Client: Here is the target, the cyanobacterial copper resistance protein CopZ: MTATTPLQLNVPDMACQGCADAIAQAVRRHDPDSQLEADLERKTVWLHTSASEAQVAEAIRNAGYSVA

And here is the starting nanobody: QVQLQESGGGLVQPGGSLRLSCAASGFTFPPHSLGWFRQAPGKEREFVAASNRGRGTTNYADSVKGRFTISTDNAKNTVYLQMNSLNSGDTAVYYCAAEEMVITSRGILIYRLYWGQGTQVTVSS

A model of the two together, with the target as the first chain:
């Protein structure tokens, strides 16, 4: 695990806790040590991860969610 | 104090089966999800399977789909991994993982991940 600057991504269709759960799970398939925080009102996720922003965005899109 | 206790690992011949168990304790609330990762010598830890209580779903890595089955006993906070048709590529230390979701006073969802100590699975002829 490598310490990194947190990534911030906007996920406009993250409407509920279940959406945030799916996103967290999708990111963990790529980085099992990732840490995730989500704000459902702001539609924002913050991630501490060694994965690139592109990898994370692709993981979220593959889970069925938009990344702005 | 959060604890994850794995059991059920061992030595098995190719084509064989094993069932892993992981008991989770010390959580204030039942874990949000429970799952399994594995790490073979010289490789990075990789996802195997997870059960998500919030979504009621299961998920598997492509390499184990159709051979492994995850199940849970939510009353006991216990997760199981039934591993069938094992091959040498399945040799690894298997780690139980538990995810706790905490909501802050401002409504931010924080996902915390906890790990067990691992159980060795060895597939050899």
């Amino acid at each position: 695990m490598t310490a990194t600057t947190p990534l911030q991504l906007n996920v406009p269709d993250m409407a509920c806790q279940g959406c945030a759960d799916a996103i967290a799970q999708a990111v963990r398939r790529h980085d099992p040590d990732s840490q995730l925080e989500a704000d459902l009102e702001r539609k924002t996720v913050w991630l501490h991860t060694s994965a690139s922003e592109a990898q994370v965005a692709e993981a979220i899109r593959n889970a069925g969610y938009s990344v702005a | 104090q959060v604890q994850l206790q794995e059991s059920g690992g061992g030595l098995v011949q190719p084509g064989g089966s094993l069932r892993l168990s992981c008991a989770a304790s010390g959580f204030t609330f039942p874990p949000h999800s429970l799952g399994w990762f594995r790490q073979a010598p010289g490789k990075e830890r990789e996802f195997v399977a997870a059960s998500n209580r919030g979504r009621g779903t299961t998920n598997y890595a492509d390499s184990v789909k159709g051979r492994f089955t995850i199940s849970t006993d939510n009353a006991k906070n216990t997760v199981y991994l039934q591993m069938n048709s094992l091959n040498s590529g399945d040799t690894a230390v298997y780690y139980c993982a538990a995810e706790e979701m905490v909501i802050t006073s401002r409504g931010i969802l924080i996902y915390r991940l906890y790990w067990g100590q691992g159980t060795q699975v060895t597939v050899s002829s």

Where do they meet?

Consultant: The target offers a helix running through Q17, D21, A24, Q25, R28 and R29, a loop at P32, and a strand from Q35 to D39. The binder's CDR3 pairs with that strand through the backbones of L109 and Y111, whose side chains reach the helix, while framework aromatics cover target R29 and P32. Numbering is sequential along each chain, not an antibody scheme. Every structure and outcome we discuss is a computed prediction, not a measurement.

Client: What does L109->V do in CDR3?

Consultant: It is predicted to weaken binding greatly. Binder L109 rests against target Q17, A38 and L40 and shares a backbone hydrogen bond with A38. The variant has no reliable placement, so I can only infer that the shorter, beta-branched valine fills this patch poorly.

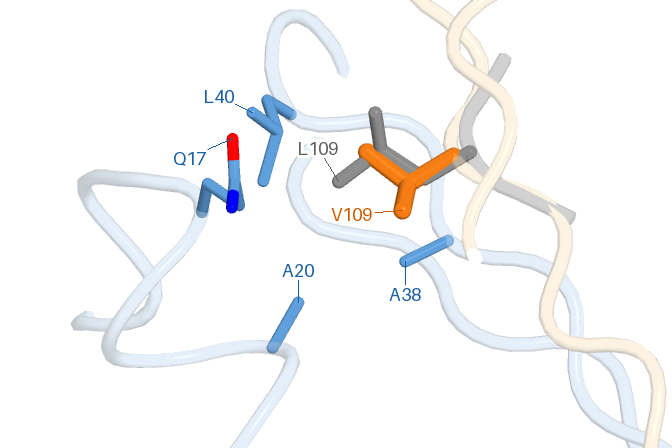
L109->V, with the old side chain gray, the new one orange, and target Q17, A20, A38 and L40 blue. In every panel, a dashed line is a polar contact in that particular model; some don't hold up in repeat predictions, and the text doesn't count them.

Client: And I108->T with L113->Y, both in CDR3?

Consultant: Predicted affinity is about the same, so the parent, our best design so far, stays. Threonine keeps isoleucine's contact with target D39 and adds packing and a hydrogen bond to E37. Tyrosine lies against target R28, as leucine does, and also reaches S34. These extra contacts bring no evident gain.

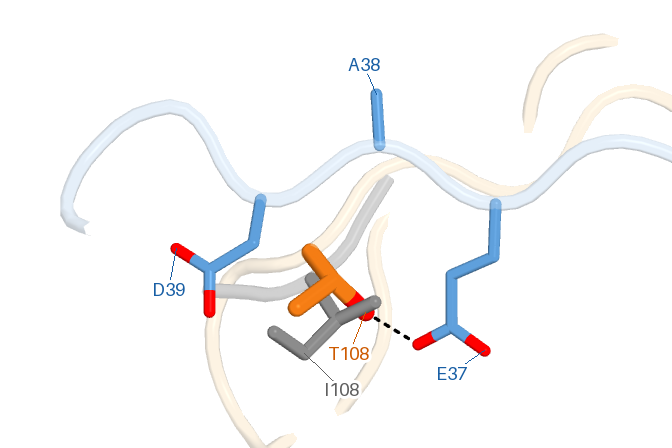
I108->T beside target E37, A38 and D39.

Client: What about N52->H in CDR2, with T104->S and Y111->W in CDR3?

Consultant: The modelled interaction gets much weaker, and the variant cannot be placed with confidence. In the parent, N52 only grazes target D21 and Q25, T104 has no lasting contact, and Y111 hydrogen-bonds to target D21 and L36. Disturbing that tyrosine is a possible cause, but these edits cannot be separated.

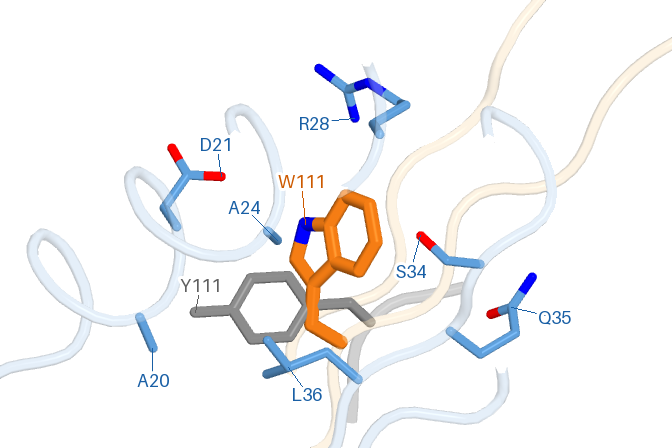
Y111->W among target A20, D21, A24 and L36.

Client: How does E99->V fare in CDR3?

Consultant: Predicted binding is essentially unchanged. The glutamate's salt bridge to target R28 gives way to valine packing against the same arginine, which suggests that the charge pair is replaceable.

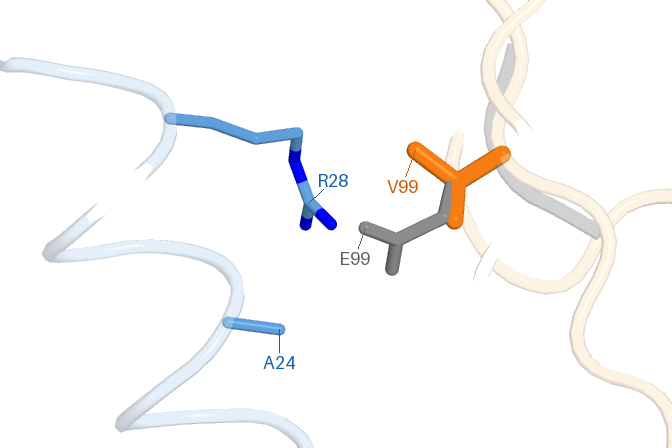
E99->V near target A24 and R28.

Client: And H32->D in CDR1?

Consultant: This variant is predicted to bind more weakly. Binder H32 touches and hydrogen-bonds to target D21. Aspartate would bring a negative charge near that carboxylate, so repulsion is plausible, though there is no dependable pose to confirm it.

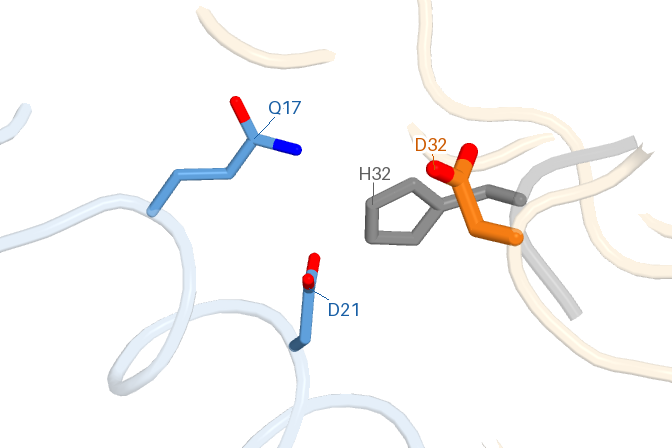
H32->D near target Q17 and D21.

Client: What happens with L109->N?

Consultant: Predicted affinity is far lower, with no trustworthy pose. Asparagine is close to leucine in size but polar. Taken with the valine result, this suggests that the patch around target A38 and L40 needs both reach and hydrophobicity.

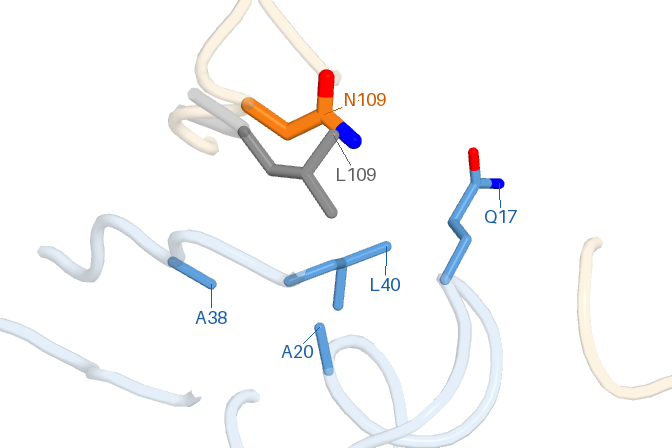
L109->N laid onto the parent's pose, with target Q17, A38 and L40.

Client: Suppose L109->N comes with R55->Y and N59->Y in CDR2?

Consultant: That is also computed to be strongly unfavorable, and its placement is uncertain. The parent's R55 hydrogen-bonds to the backbone of target G18 and touches D21 and A22, while its N59 brushes target Q25 and R29. L109->N alone is enough for a large loss, and the tyrosines do not rescue it.

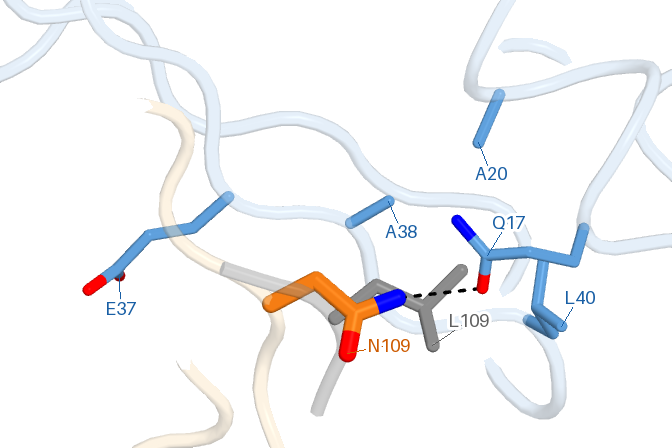
L109->N beside target Q17, E37, A38 and L40.

Client: What about N52->H, I108->T and L113->Y together?

Consultant: They are predicted to strengthen binding, and this variant becomes the parent. Where asparagine hardly reaches, H52 contacts and hydrogen-bonds to target Q25. T108 again bonds to target E37, and Y113 now bonds to the backbone of target A24. Since the other two edits are neutral as a pair, histidine appears to tip the balance in this combination, perhaps by engaging the helix.

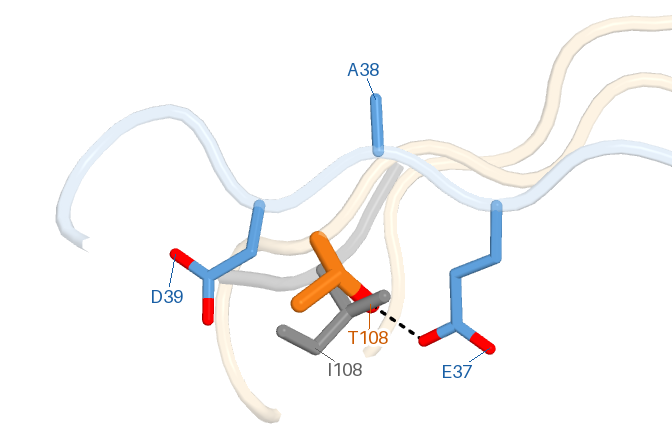
I108->T with target E37, A38 and D39.

Client: And A97->V, E99->F and Y114->S, all in CDR3?

Consultant: The modelled interaction gets weaker. Binder positions 97 and 99 touch the helix only faintly beforehand, 114 has no stable contact, and none of the replacements takes hold. Elsewhere, binder R45 gains a salt bridge to target D33, while binder H32, H52 and Y113 lose packing against target D21, Q25 and S34, respectively. The binder may shift, but no single edit can be blamed.

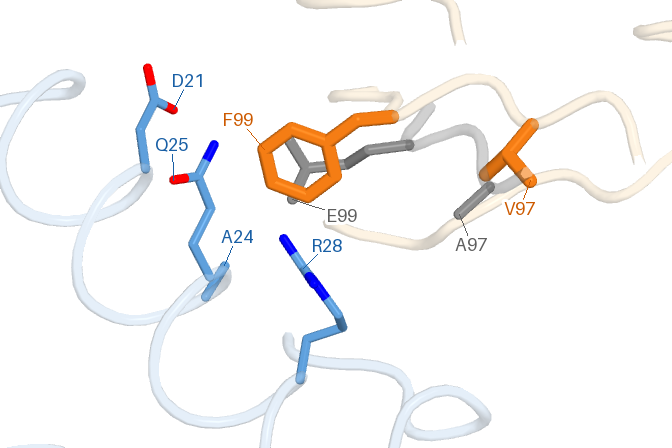
E99->F and A97->V near target D21, A24, Q25 and R28.

Client: How about E99->D with Y111->W?

Consultant: Predicted affinity is higher, and both edits are carried forward. Tryptophan keeps tyrosine's packing against target A20, D21, A24 and L36 and a hydrogen bond to D21, and it extends to A38, although the bonds to the target backbone disappear. D99 gains a hydrogen bond to target Q25 but sits near the negative D21. The larger ring may better fill the space between helix and strand, though credit belongs to the pair. H52 and W111 also occur in the earlier variant with T104->S, so their effect seems to depend on context.

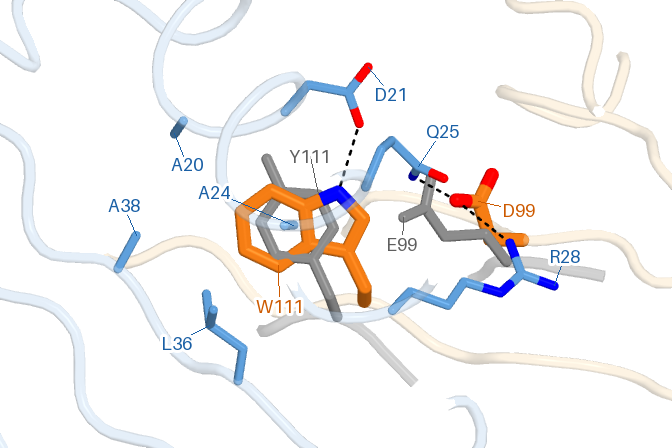
Y111->W and E99->D among target D21, A24, Q25, L36 and A38.

Client: What does Y113->L do to this parent?

Consultant: It is predicted to weaken binding. Leucine retains the contact with target R28 and adds P32, while binder S33 gains a hydrogen bond to target Q25. The contacts do not explain the preference for tyrosine.

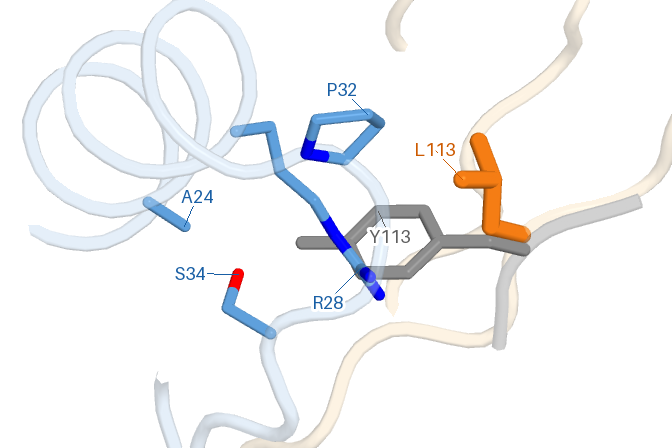
Y113->L beside target A24, R28, P32 and S34.

Client: And H52->D, W111->Y and Y113->R?

Consultant: The combination is computed to be unfavorable. D52 loses most of histidine's contact with target Q25, and Y111 gives up target A38. R113 hydrogen-bonds to the backbone of target P32 but puts a positive charge beside R28. Any of these could contribute.

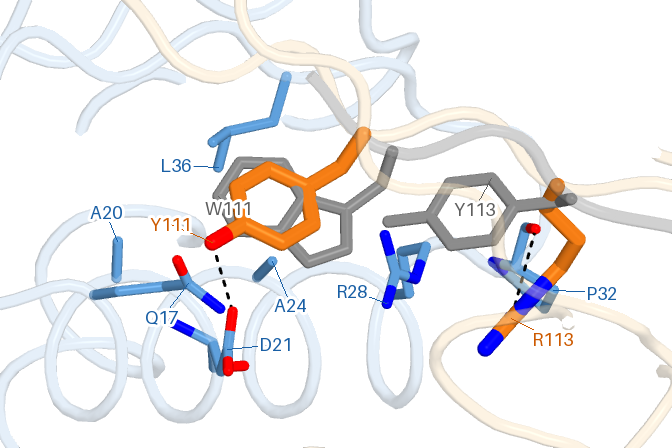
W111->Y and Y113->R with target D21, R28, P32 and L36.

Client: What about D99->E with Y114->W?

Consultant: This variant is predicted to bind far more weakly, and no convincing pose emerges. Lengthening D99 could disturb its hydrogen bond to target Q25, and tryptophan adds bulk where Y114 merely skims target R28. Neither explanation is established.

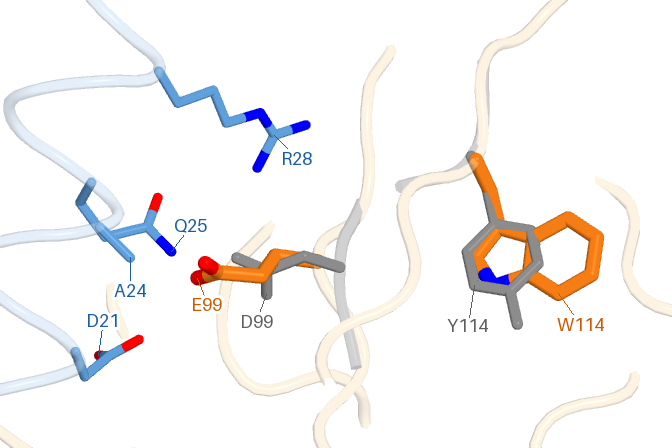
D99->E and Y114->W laid onto the parent's pose, with target D21, Q25 and R28.

Client: And A98->W in CDR3?

Consultant: The modelled interaction holds about level, and the parent stays. Alanine and tryptophan both make only glancing contact with target R28, so the added bulk apparently finds nothing useful to cover.

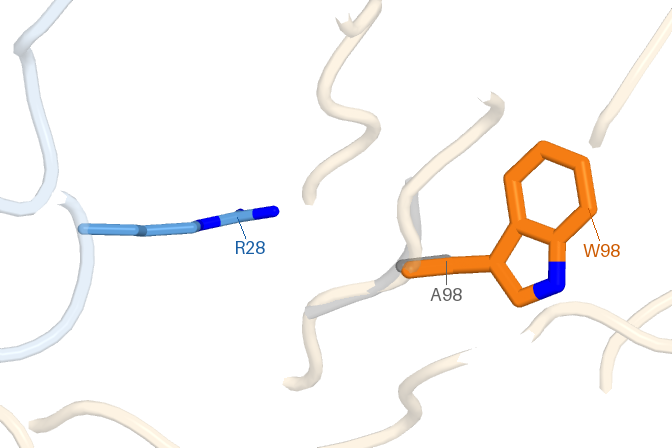
A98->W near target R28.

Client: What comes of H32->D with W111->Y?

Consultant: Predicted affinity is much lower. Binder position 32 loses its packing and hydrogen bond with target D21. Tyrosine restores bonds to the target backbone but no longer reaches A38. H32->D is unfavorable alone in the starting design, though its share here is unknown.

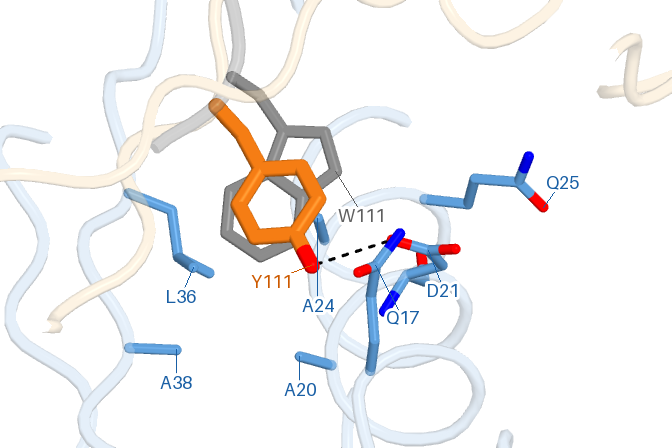
W111->Y among target D21, A24, L36 and A38.

Client: How about S33->D in CDR1, with A97->R and L109->F?

Consultant: Together they are predicted to weaken binding. Binder D33 turns a faint contact into a hydrogen bond with target Q25 and adds a salt bridge to R28. However, R97 presses its positive charge close to that same arginine, which alanine scarcely meets. F109 keeps leucine's contacts with target Q17, A38 and L40. Repulsion or a poorer ring fit may outweigh the gains.

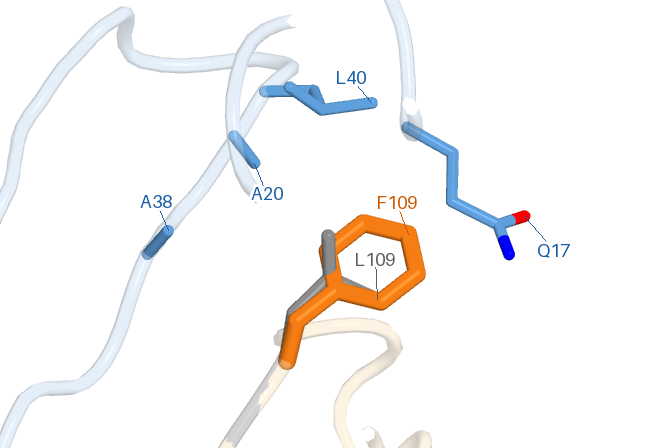
L109->F beside target Q17, A20, A38 and L40.

Client: And D99->Y alone?

Consultant: It is predicted to bind more tightly and becomes the parent. Aspartate's hydrogen bond to target Q25 goes, but tyrosine lies against D21 and Q25 and hydrogen-bonds to D21. Binder M101 also reaches target D21, and Y113 bonds to target Q25. The likely benefit is that a neutral donor replaces an acid facing another acid.

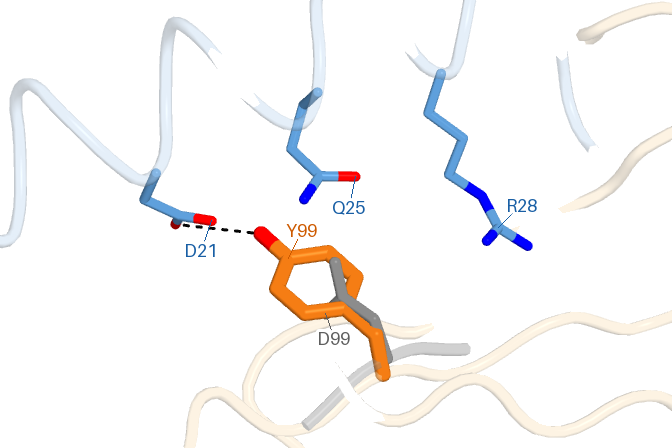
D99->Y with target D21, Q25 and R28.

Client: What about L109->D, W111->F and Y113->D?

Consultant: The modelled interaction gets far weaker, leaving no reliable structure. Judging from the parent, D109 would put charge against target L40, F111 cannot offer a side-chain hydrogen bond to target D21, and D113 removes the ring lying on target R28. Their separate costs are unknown.

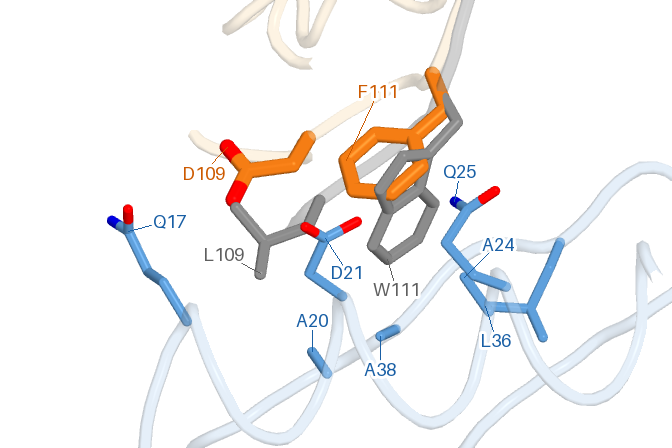
W111->F and L109->D laid onto the parent's pose, with target Q17, D21, L36 and A38.

Client: And W111->Y by itself?

Consultant: It is computed to be strongly unfavorable. Tyrosine regains hydrogen bonds to the backbones of target D21 and L36 but loses A38. Binder Y99 and M101 also lose hold of target D21, and new bonds from H52 and Y113 do not compensate. This isolates tryptophan's value in this parent, perhaps because it both fills space and positions its neighbors.

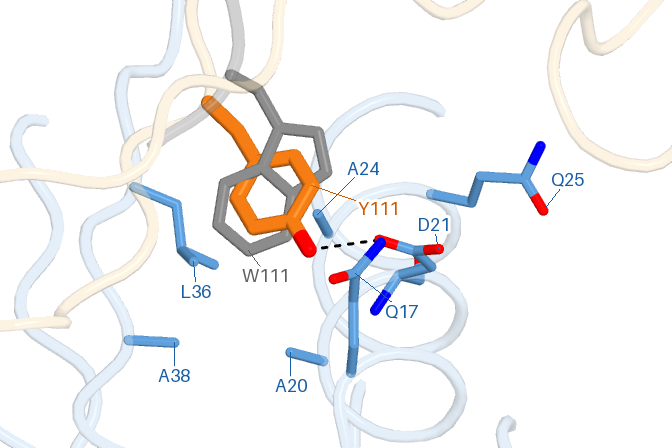
W111->Y with target A20, D21, A24, L36 and A38.

Client: Which design comes out best overall?

Consultant: This one: QVQLQESGGGLVQPGGSLRLSCAASGFTFPPHSLGWFRQAPGKEREFVAASHRGRGTTNYADSVKGRFTISTDNAKNTVYLQMNSLNSGDTAVYYCAAYEMVITSRGTLIWRYYWGQGTQVTVSS

It carries N52->H, E99->Y, I108->T, Y111->W and L113->Y. Its predicted affinity is far higher than the starting design's, with moderate confidence in the modelled interface.

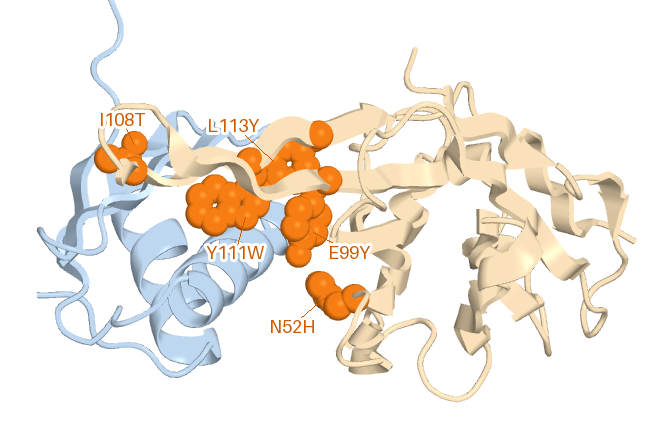
The final complex, with the target pale blue, the binder pale orange, and side chains that differ from the start as orange spheres.

Client: So what does this target want from a binder?

Consultant: The predictions favor a CDR3 that follows the target's strand and lays hydrophobic side chains against the helix. Leucine suits binder position 109, against target Q17 and L40, and tryptophan suits 111, spanning target D21, A24, L36 and A38. Tyrosines at 99 and 113 combine packing with hydrogen bonds around target D21, Q25 and R28. Binder T108 and R106 meet target E37, and framework F37, F47 and W115 cover target R28, R29 and P32, though none of these is tested alone. H52 helps in one combination but lacks a firm contact in the final model.

The predictions argue against short or polar side chains at 109, aspartate at binder position 32, and tyrosine at 111 alongside Y99. Less certainly, they disfavor arginine near target R28. Extra hydrogen bonds alone are a poor guide, since several variants gain them without any rise in predicted affinity.